# Fitting a nanobody to the helices of a nucleotidyltransferase domain

The surface this nanobody came to cover consisted of two helical stretches, the loop following one of them, and the tip of the N-terminus, a patch mixing hydrophobic and polar side chains. It belonged to a bacterial nucleotidyltransferase domain-containing protein.

Target sequence: MTTTAQQLEATLRALQPLLARQFHVRRLGYFGSFATGQARPDSDVDVLVELAQPLGWEFFELEEMLENALQRRVDLVSIDALKAQLRTKILAETRYVE

Starting nanobody (VHH): QVQLVESGGGMVQPGGSLRLSCAASGFDSRVVGAHWVRRAPGKGPEWVSTIHELVDLTSYADSVEGRFTISRDNAKNTLYLQMNSLKPEDTALYYCAKTWRDKDGEFEVYWGQGTQVTVSS

Co-folded model of the target and the binder:
């Protein structure tokens, strides 16, 4: 029994108020294997965030919090840090939560 | 030795309520999540609810939100699932589970044996 996209979405949705207050997260979504339906039980989660203001060291604290909440490794990406050649693909496949 | 033992299952009519319990032993402060997962006849596992221990948040599957409530009693080391407004679709074997992060940062999940909930007229 493993984390599913349903659990992932519900968890991210539940976290949004905390993330907005503590880390200035404006939008939150996931992409990669969980968004495309190709995730395995041990897949990492690719999480995309839009930040209202830049984070310094707190970016790593945010990633660790997400890892603990999602109970798996997280590759956290800020939308502002996306390389130009990957931006269109990642934004098109990203599933945002409210 | 870690152990999870579920109880509280049974038969109930639609619209009824049940409270499931999961007694835990052998776990320490490295627990990061506590969960209920169910498996209906002939189907795969379906996540139901989670307590996120480190951030003190709860989350629910859409199919149960508003009807089920997850809670815990730390003094008794027990996880609960209060199930109200039960439907035939809630018929399943209900498992509790706990997620633990080891010293190397790897996540492990421990499962109980399950308790049967049957909702029928």
């Amino acid at each position: 029994m493993t984390t599913t996209a349903q659990q992932l979405e519900a968890t991210l949705r539940a976290l949004q108020p905390l993330l907005a207050r503590q880390f200035h997260v404006r939008r939150l979504g996931y992409f990669g294997s969980f968004a495309t339906g190709q995730a395995r039980p041990d897949s990492d989660v690719d999480v995309l965030v839009e930040l209202a203001q830049p984070l310094g060291w707190e970016f790593f604290e945010l990633e660790e919090m997400l890892e603990n909440a999602l109970q798996r490794r997280v590759d956290l990406v800020s939308i502002d840090a996306l390389k130009a050649q990957l931006r269109t693909k990642i934004l098109a496949e990203t599933r945002y939560v409210e | 030795q870690v152990q999870l033992v579920e109880s509280g299952g049974g038969m109930v009519q639609p619209g009824g309520s049940l409270r499931l319990s999961c007694a835990a032993s052998g776990f320490d402060s490295r627990v990061v999540g506590a969960h209920w997962v169910r498996r209906a006849p002939g189907k795969g596992p379906e996540w139901v609810s989670t307590i996120h221990e480190l951030v003190d948040l709860t989350s629910y599957a859409d199919s149960v939100e508003g009807r089920f409530t997850i809670s815990r009693d730390n003094a008794k080391n027990t996880l609960y699932l209060q199930m109200n407004s039960l439907k035939p679709e809630d018929t399943a074997l209900y498992y509790c589970a706990k997620t633990w992060r080891d010293k190397d940062g790897e996540f492990e999940v421990y499962w109980g044996q399950g308790t049967q909930v049957t909702v029928s007229s």

Residues are numbered sequentially along each chain, without an antibody numbering scheme. All structures and binding effects here were computed, not measured, and could be mistaken. Each step made one edit to the working design, meaning the best binder up to that point. The starting design had no reliably modelled position on the target.

## The binder's CDR2 and CDR3 loops

Step 1 was L57Y, in CDR2, and the predicted outcome was a loss of affinity. Tyrosine put a larger, aromatic side chain in place of leucine. Neither version could be placed on the target with confidence, so no particular contact could be blamed.

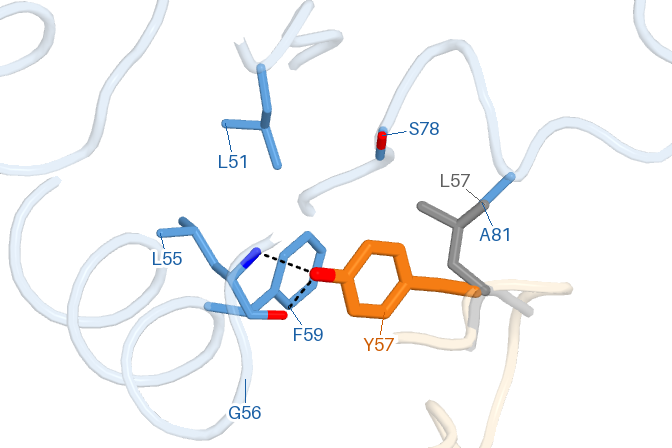
L57Y near target L51, F59 and S78, with the old binder laid onto the new pose, the old side chain in gray, the new one in orange and target residues in blue. Throughout, dashed lines are the polar contacts of just the one model drawn; a bond that most other predictions lack is treated as absent in the text.

In step 2, for the binder carrying H52F in CDR2, modelled association was disfavored relative to the working design. Phenylalanine kept a ring but lacked histidine's hydrogen-bonding nitrogens. That may have mattered, though the pose remained uncertain.

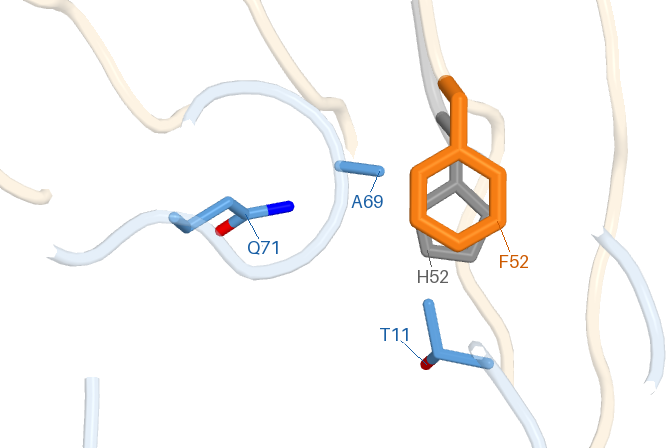
H52F beside target T11, A69 and Q71.

Step 3 made F107K in CDR3, and predicted affinity was compromised. A flat hydrophobic ring became a flexible, positively charged chain, with no dependable pose to show what either touched.

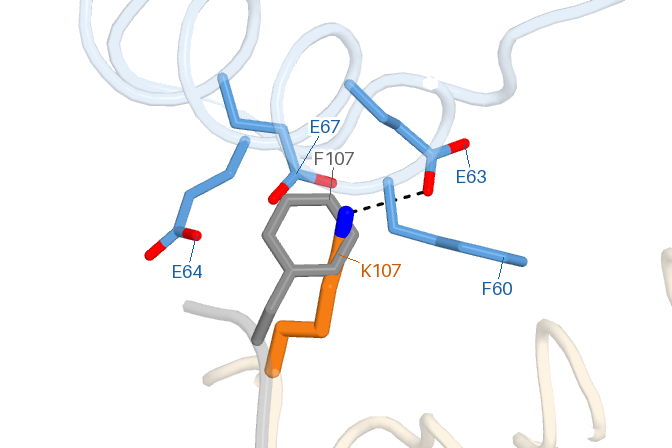
F107K near target F60, E63, E64 and E67, with the old binder laid onto the new pose.

With F107L, in step 4, the target was expected to be held more weakly. The pose was again unresolved, but since leucine is also hydrophobic, the result suggested that greasiness alone could not replace the ring.

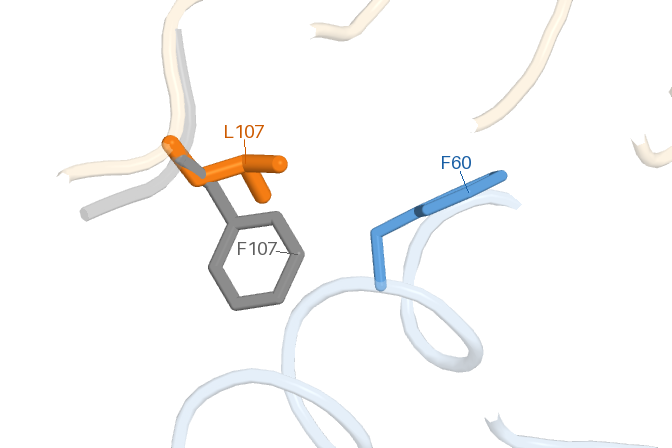
L107 from the F107L edit near target F60, with the old binder laid onto the new pose.

Step 5 tried T99S in CDR3, and the prediction was a loss of affinity. Serine kept the hydroxyl and dropped a methyl group. That methyl may have helped with packing or loop shape, but there were no trustworthy contacts to check.

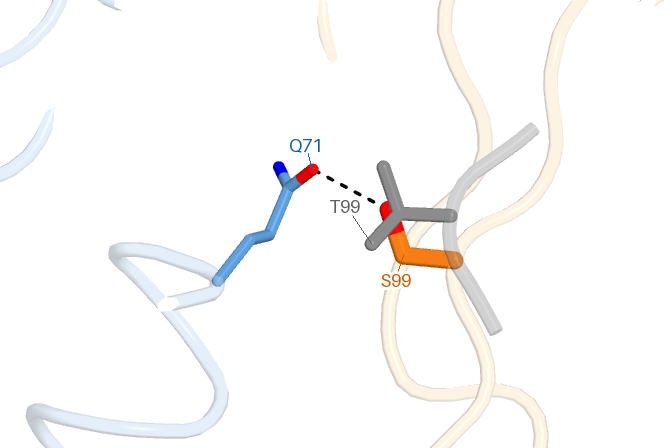
T99S beside target Q71.

For the binder carrying R101H in CDR3, step 6, computed association was less favorable. Histidine is shorter than arginine and mostly uncharged, although the uncertain pose left the cause open. The starting sequence remained the working design.

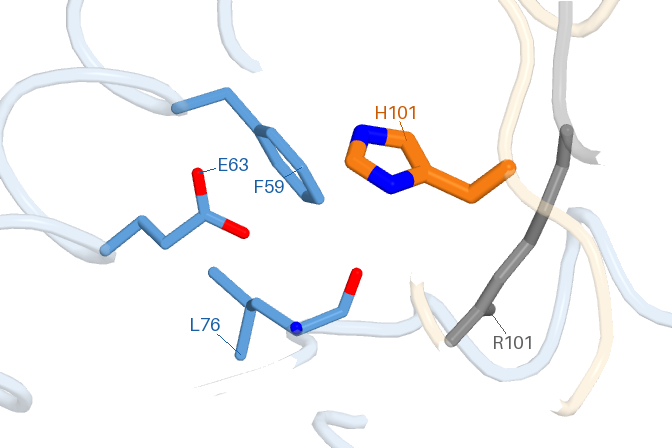
R101H near target F59, E63 and L76, with the old binder laid onto the new pose.

Step 7 returned to CDR2 with L57V, and predicted affinity improved greatly. Where the leucine version had no settled position, the valine version docked with binder V57 against target A14 and L15, on the helix near the N-terminus. Valine is one carbon shorter and branches close to the backbone, which plausibly let the loop sit close to this hydrophobic surface. The edit was carried forward.

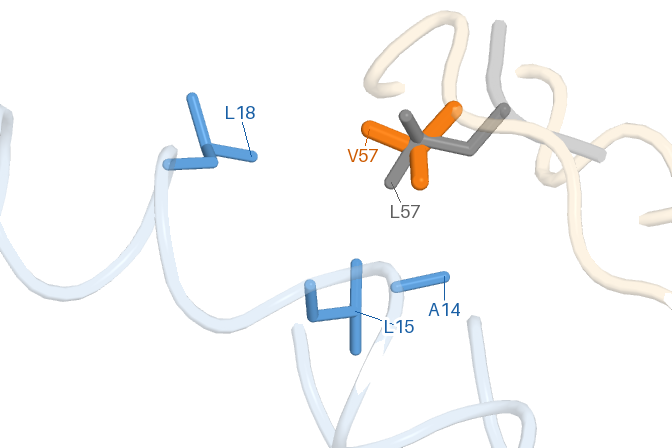
L57V beside target A14, L15 and L18.

Had step 8's F107T been adopted, the target would have been held far more weakly, by prediction. In the working design, binder F107 lay against target E67, N68, Q71 and R72, where a helix ran into a loop. With threonine, the binder could no longer be placed reliably. A broad ring can cover the carbon portions of several polar side chains at once, which threonine, like lysine and leucine earlier, probably could not match.

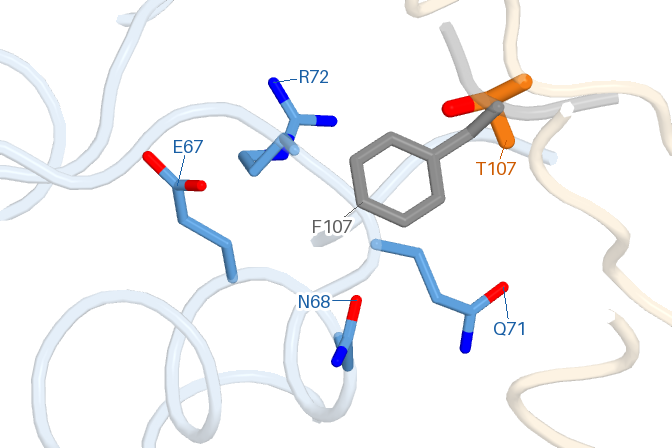
F107T near target E67, N68, Q71 and R72, with the variant laid onto the earlier design's pose.

## Along CDR1

Step 9 was A34S, with a predicted gain of affinity. Neither alanine nor serine made steady contact with the target, so the contacts did not explain it. The added hydroxyl may have supported the binder's own structure. S34 joined V57 in the working design.

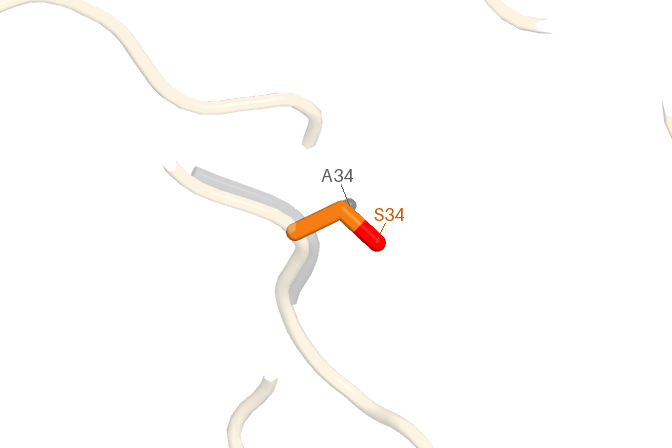
A34S, with no target residue close enough to be drawn.

In step 10, for the binder carrying D28T, modelled association was about on par with the working design. Neither residue engaged the target consistently, which fitted the small consequence of removing a negative charge there. D28 stayed.

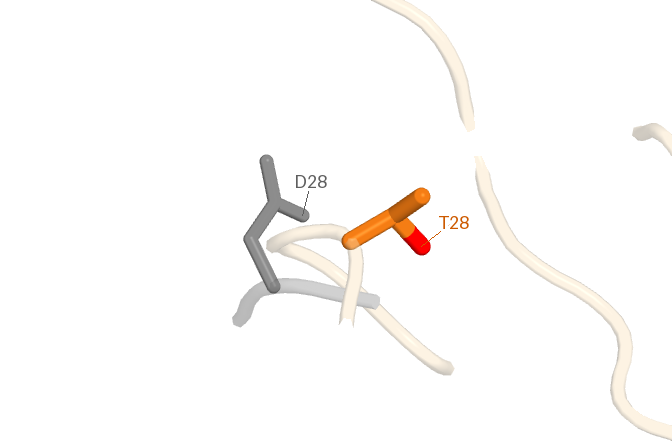
D28T, with no target residue near enough to appear.

## Around the target's N-terminal end

Step 11 made V109D in CDR3, and predicted affinity improved. Valine had made no lasting contact, whereas aspartate rested against target M1 and formed a hydrogen bond to its backbone. A carboxylate is a good acceptor for an exposed backbone NH group, and this probably gave the loop an extra anchor. D109 entered the working design.

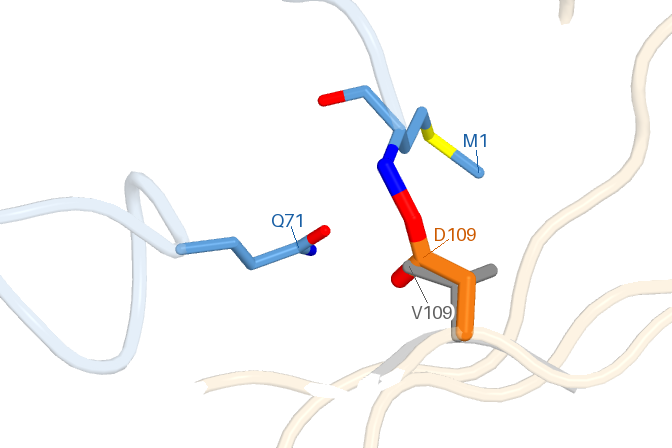
V109D beside target M1 and Q71.

With V57W in CDR2, step 12, the target was expected to be held far more weakly. Valine's packing against target A14 and L15 disappeared, and the binder took a different pose, with tryptophan against target S78, D80 and A81. The double ring was probably too bulky for the original site, a reading consistent with leucine trailing valine and tyrosine trailing leucine. V57 stayed.

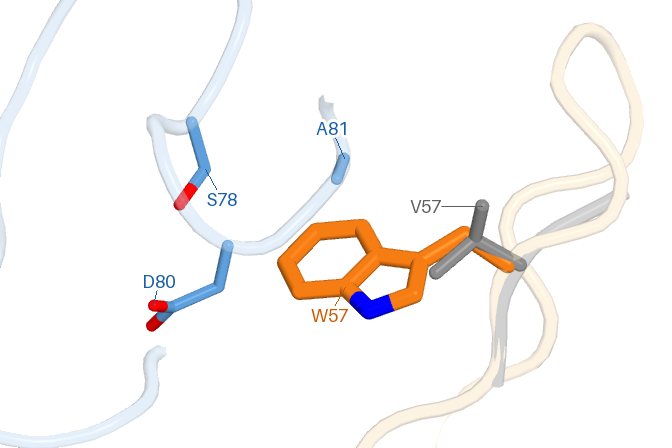
V57W near target S78, D80 and A81, with the old binder laid onto the new pose.

Step 13 was D109I, and the computed outcome was a loss of affinity. Isoleucine still touched target M1, but its hydrocarbon side chain could not make the backbone hydrogen bond. This suggested that touching M1 was only part of aspartate's contribution, and D109 was retained.

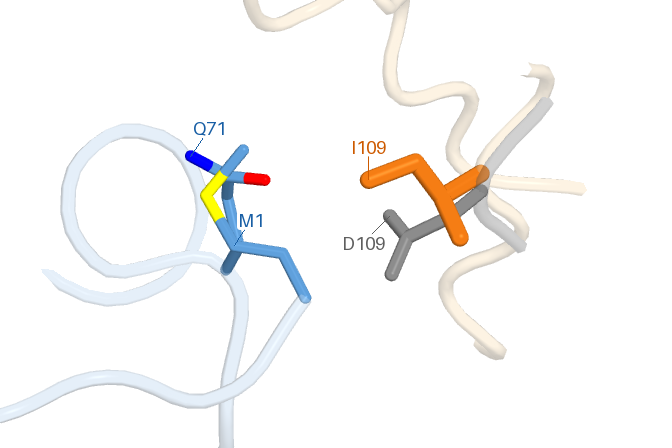
D109I beside target M1 and Q71.

## CDR3, CDR1 and the target's polar groups

For the binder carrying R101L, step 14, predicted association was disfavored relative to the working design. Arginine had formed a salt bridge with target E67 and a hydrogen bond to target N68, while leucine only grazed N68. Binder V32 also lost its packing on target N68, as did binder H52 on target A69. Arginine's reach and charge seemed to help keep neighboring loops seated, which could also explain the earlier histidine result. R101 stayed.

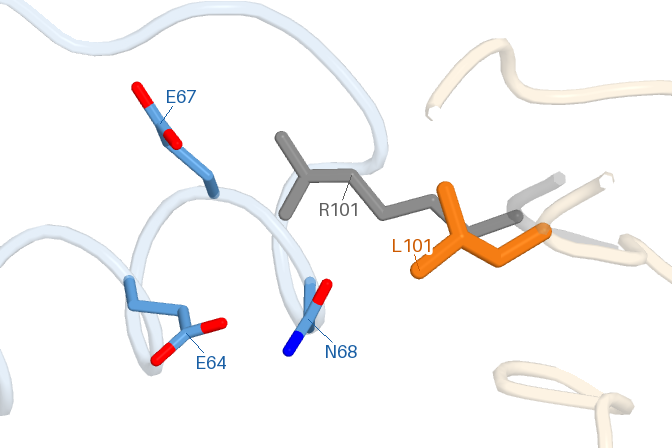
R101L beside target E64, E67 and N68.

Step 15 made E106R in CDR3, and predicted affinity was essentially unaltered. Neither side chain held a steady contact with the target, which probably explained why a full charge reversal was tolerated right beside binder F107. The edit was not kept.

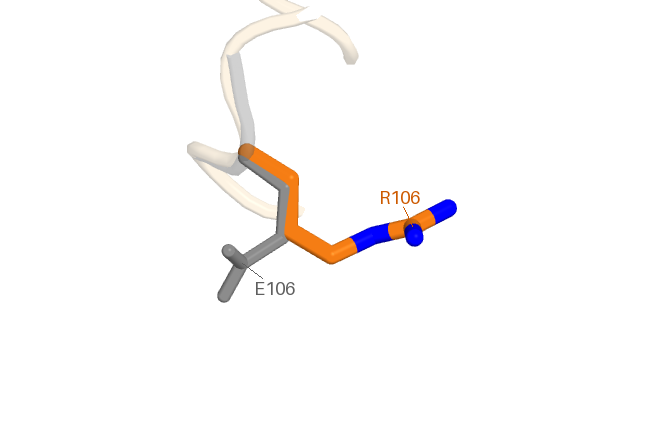
E106R, with no target residue close enough to be shown.

Had T99I been adopted in step 16, the modelled hold on the target would have been far weaker. Threonine had both packed against and hydrogen-bonded to target Q71, while isoleucine found no stable partner. The pose shifted, and target M1 lost its hydrogen bond with binder D109 and its packing with binder W111. Together with T99S, this suggested that the position needed both threonine's hydroxyl and its compact, branched shape.

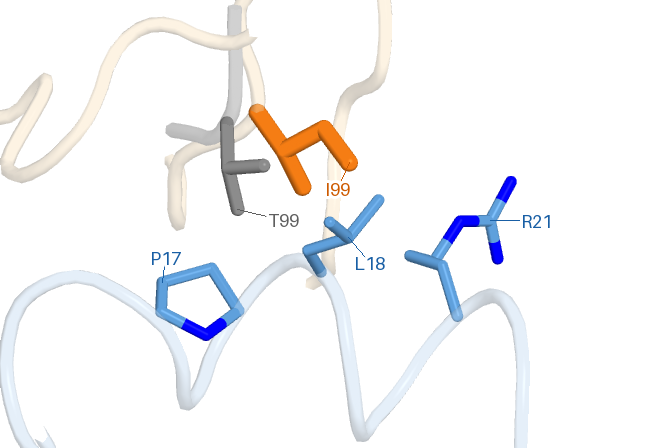
T99I near target P17, L18 and R21, with the old binder laid onto the new pose.

Step 17 was V32T, in CDR1, and the prediction was little or no change in affinity. Both residues packed against target N68. They have nearly the same shape, so size may have mattered more than polarity here. The working design kept V32.

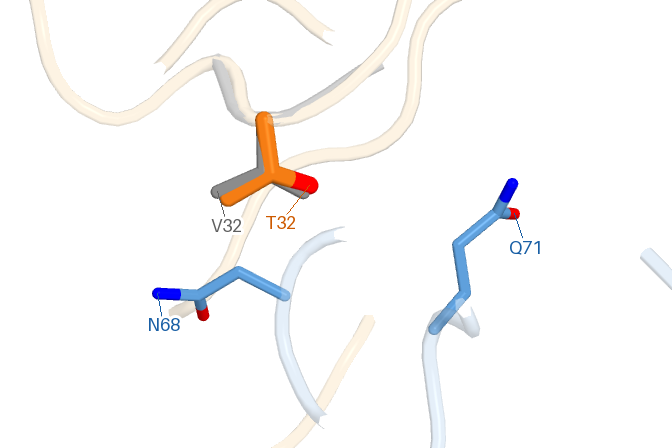
V32T beside target N68 and Q71.

In step 18, for the binder carrying D109G, computed association was less favorable than for the working design. Without a side chain, the position lost both the packing on target M1 and the hydrogen bond to its backbone. Glycine may also have loosened CDR3. Aspartate stayed, having outranked valine, isoleucine and glycine.

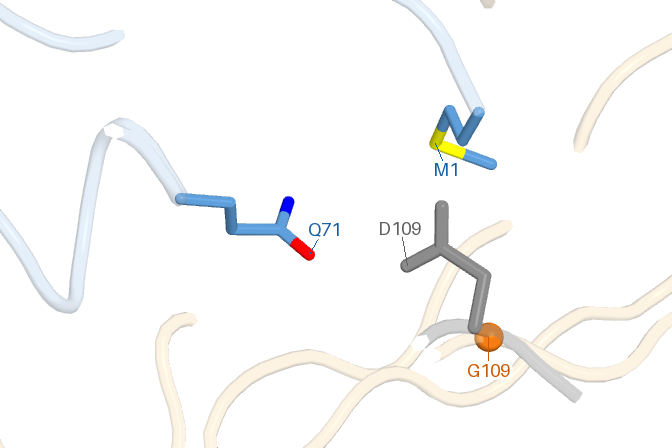
D109G beside target M1 and Q71.

## The whole interface

The best design of the series carried L57V, A34S and V109D. Its predicted binding was far better than that of the start, and its interface was modelled with confidence.

Final nanobody: QVQLVESGGGMVQPGGSLRLSCAASGFDSRVVGSHWVRRAPGKGPEWVSTIHELVDVTSYADSVEGRFTISRDNAKNTLYLQMNSLKPEDTALYYCAKTWRDKDGEFEDYWGQGTQVTVSS

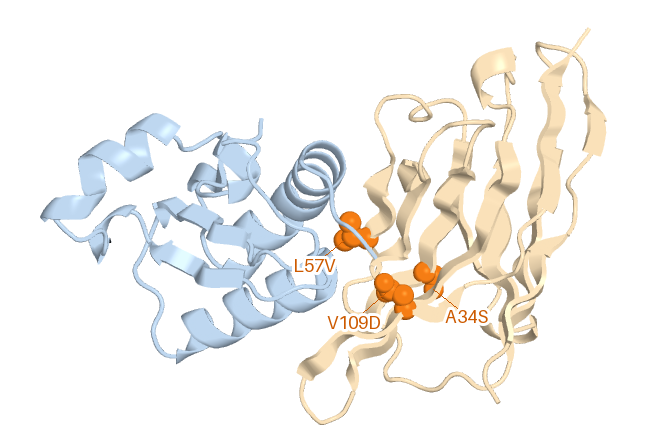
The whole final complex, with the target in pale blue, the binder in pale orange and the side chains that differ from the start as orange spheres.

On the hydrophobic part of the helices, the predictions favored a compact side chain at binder position 57, with valine against target A14 and L15. Binder V55 covered target L18 and M65, binder L54 met target N68, and framework W47 lay on target Q7 and A10, though none of these three was varied. Histidine was preferred to phenylalanine at binder position 52, where it touched target T11 and A69 and hydrogen-bonded to the A69 backbone.

On the polar part, they favored threonine at binder position 99 for target Q71, arginine at 101 for target E67 and N68, and a phenylalanine ring at 107 across the helix end and loop. Aspartate at 109 supplied a hydrogen bond to target M1. Binder H35 and W111, both untested, also packed against M1, and H35 hydrogen-bonded to target Q71. Serine was preferred to alanine at binder position 34 without any steady contact, while the edits at 28, 32 and 106 made little difference.

Overall, the predictions favored avoiding side chains bulkier than valine at binder position 57, keeping the ring at 107, and preserving both the shape and the hydrogen-bonding groups at 52, 99, 101 and 109.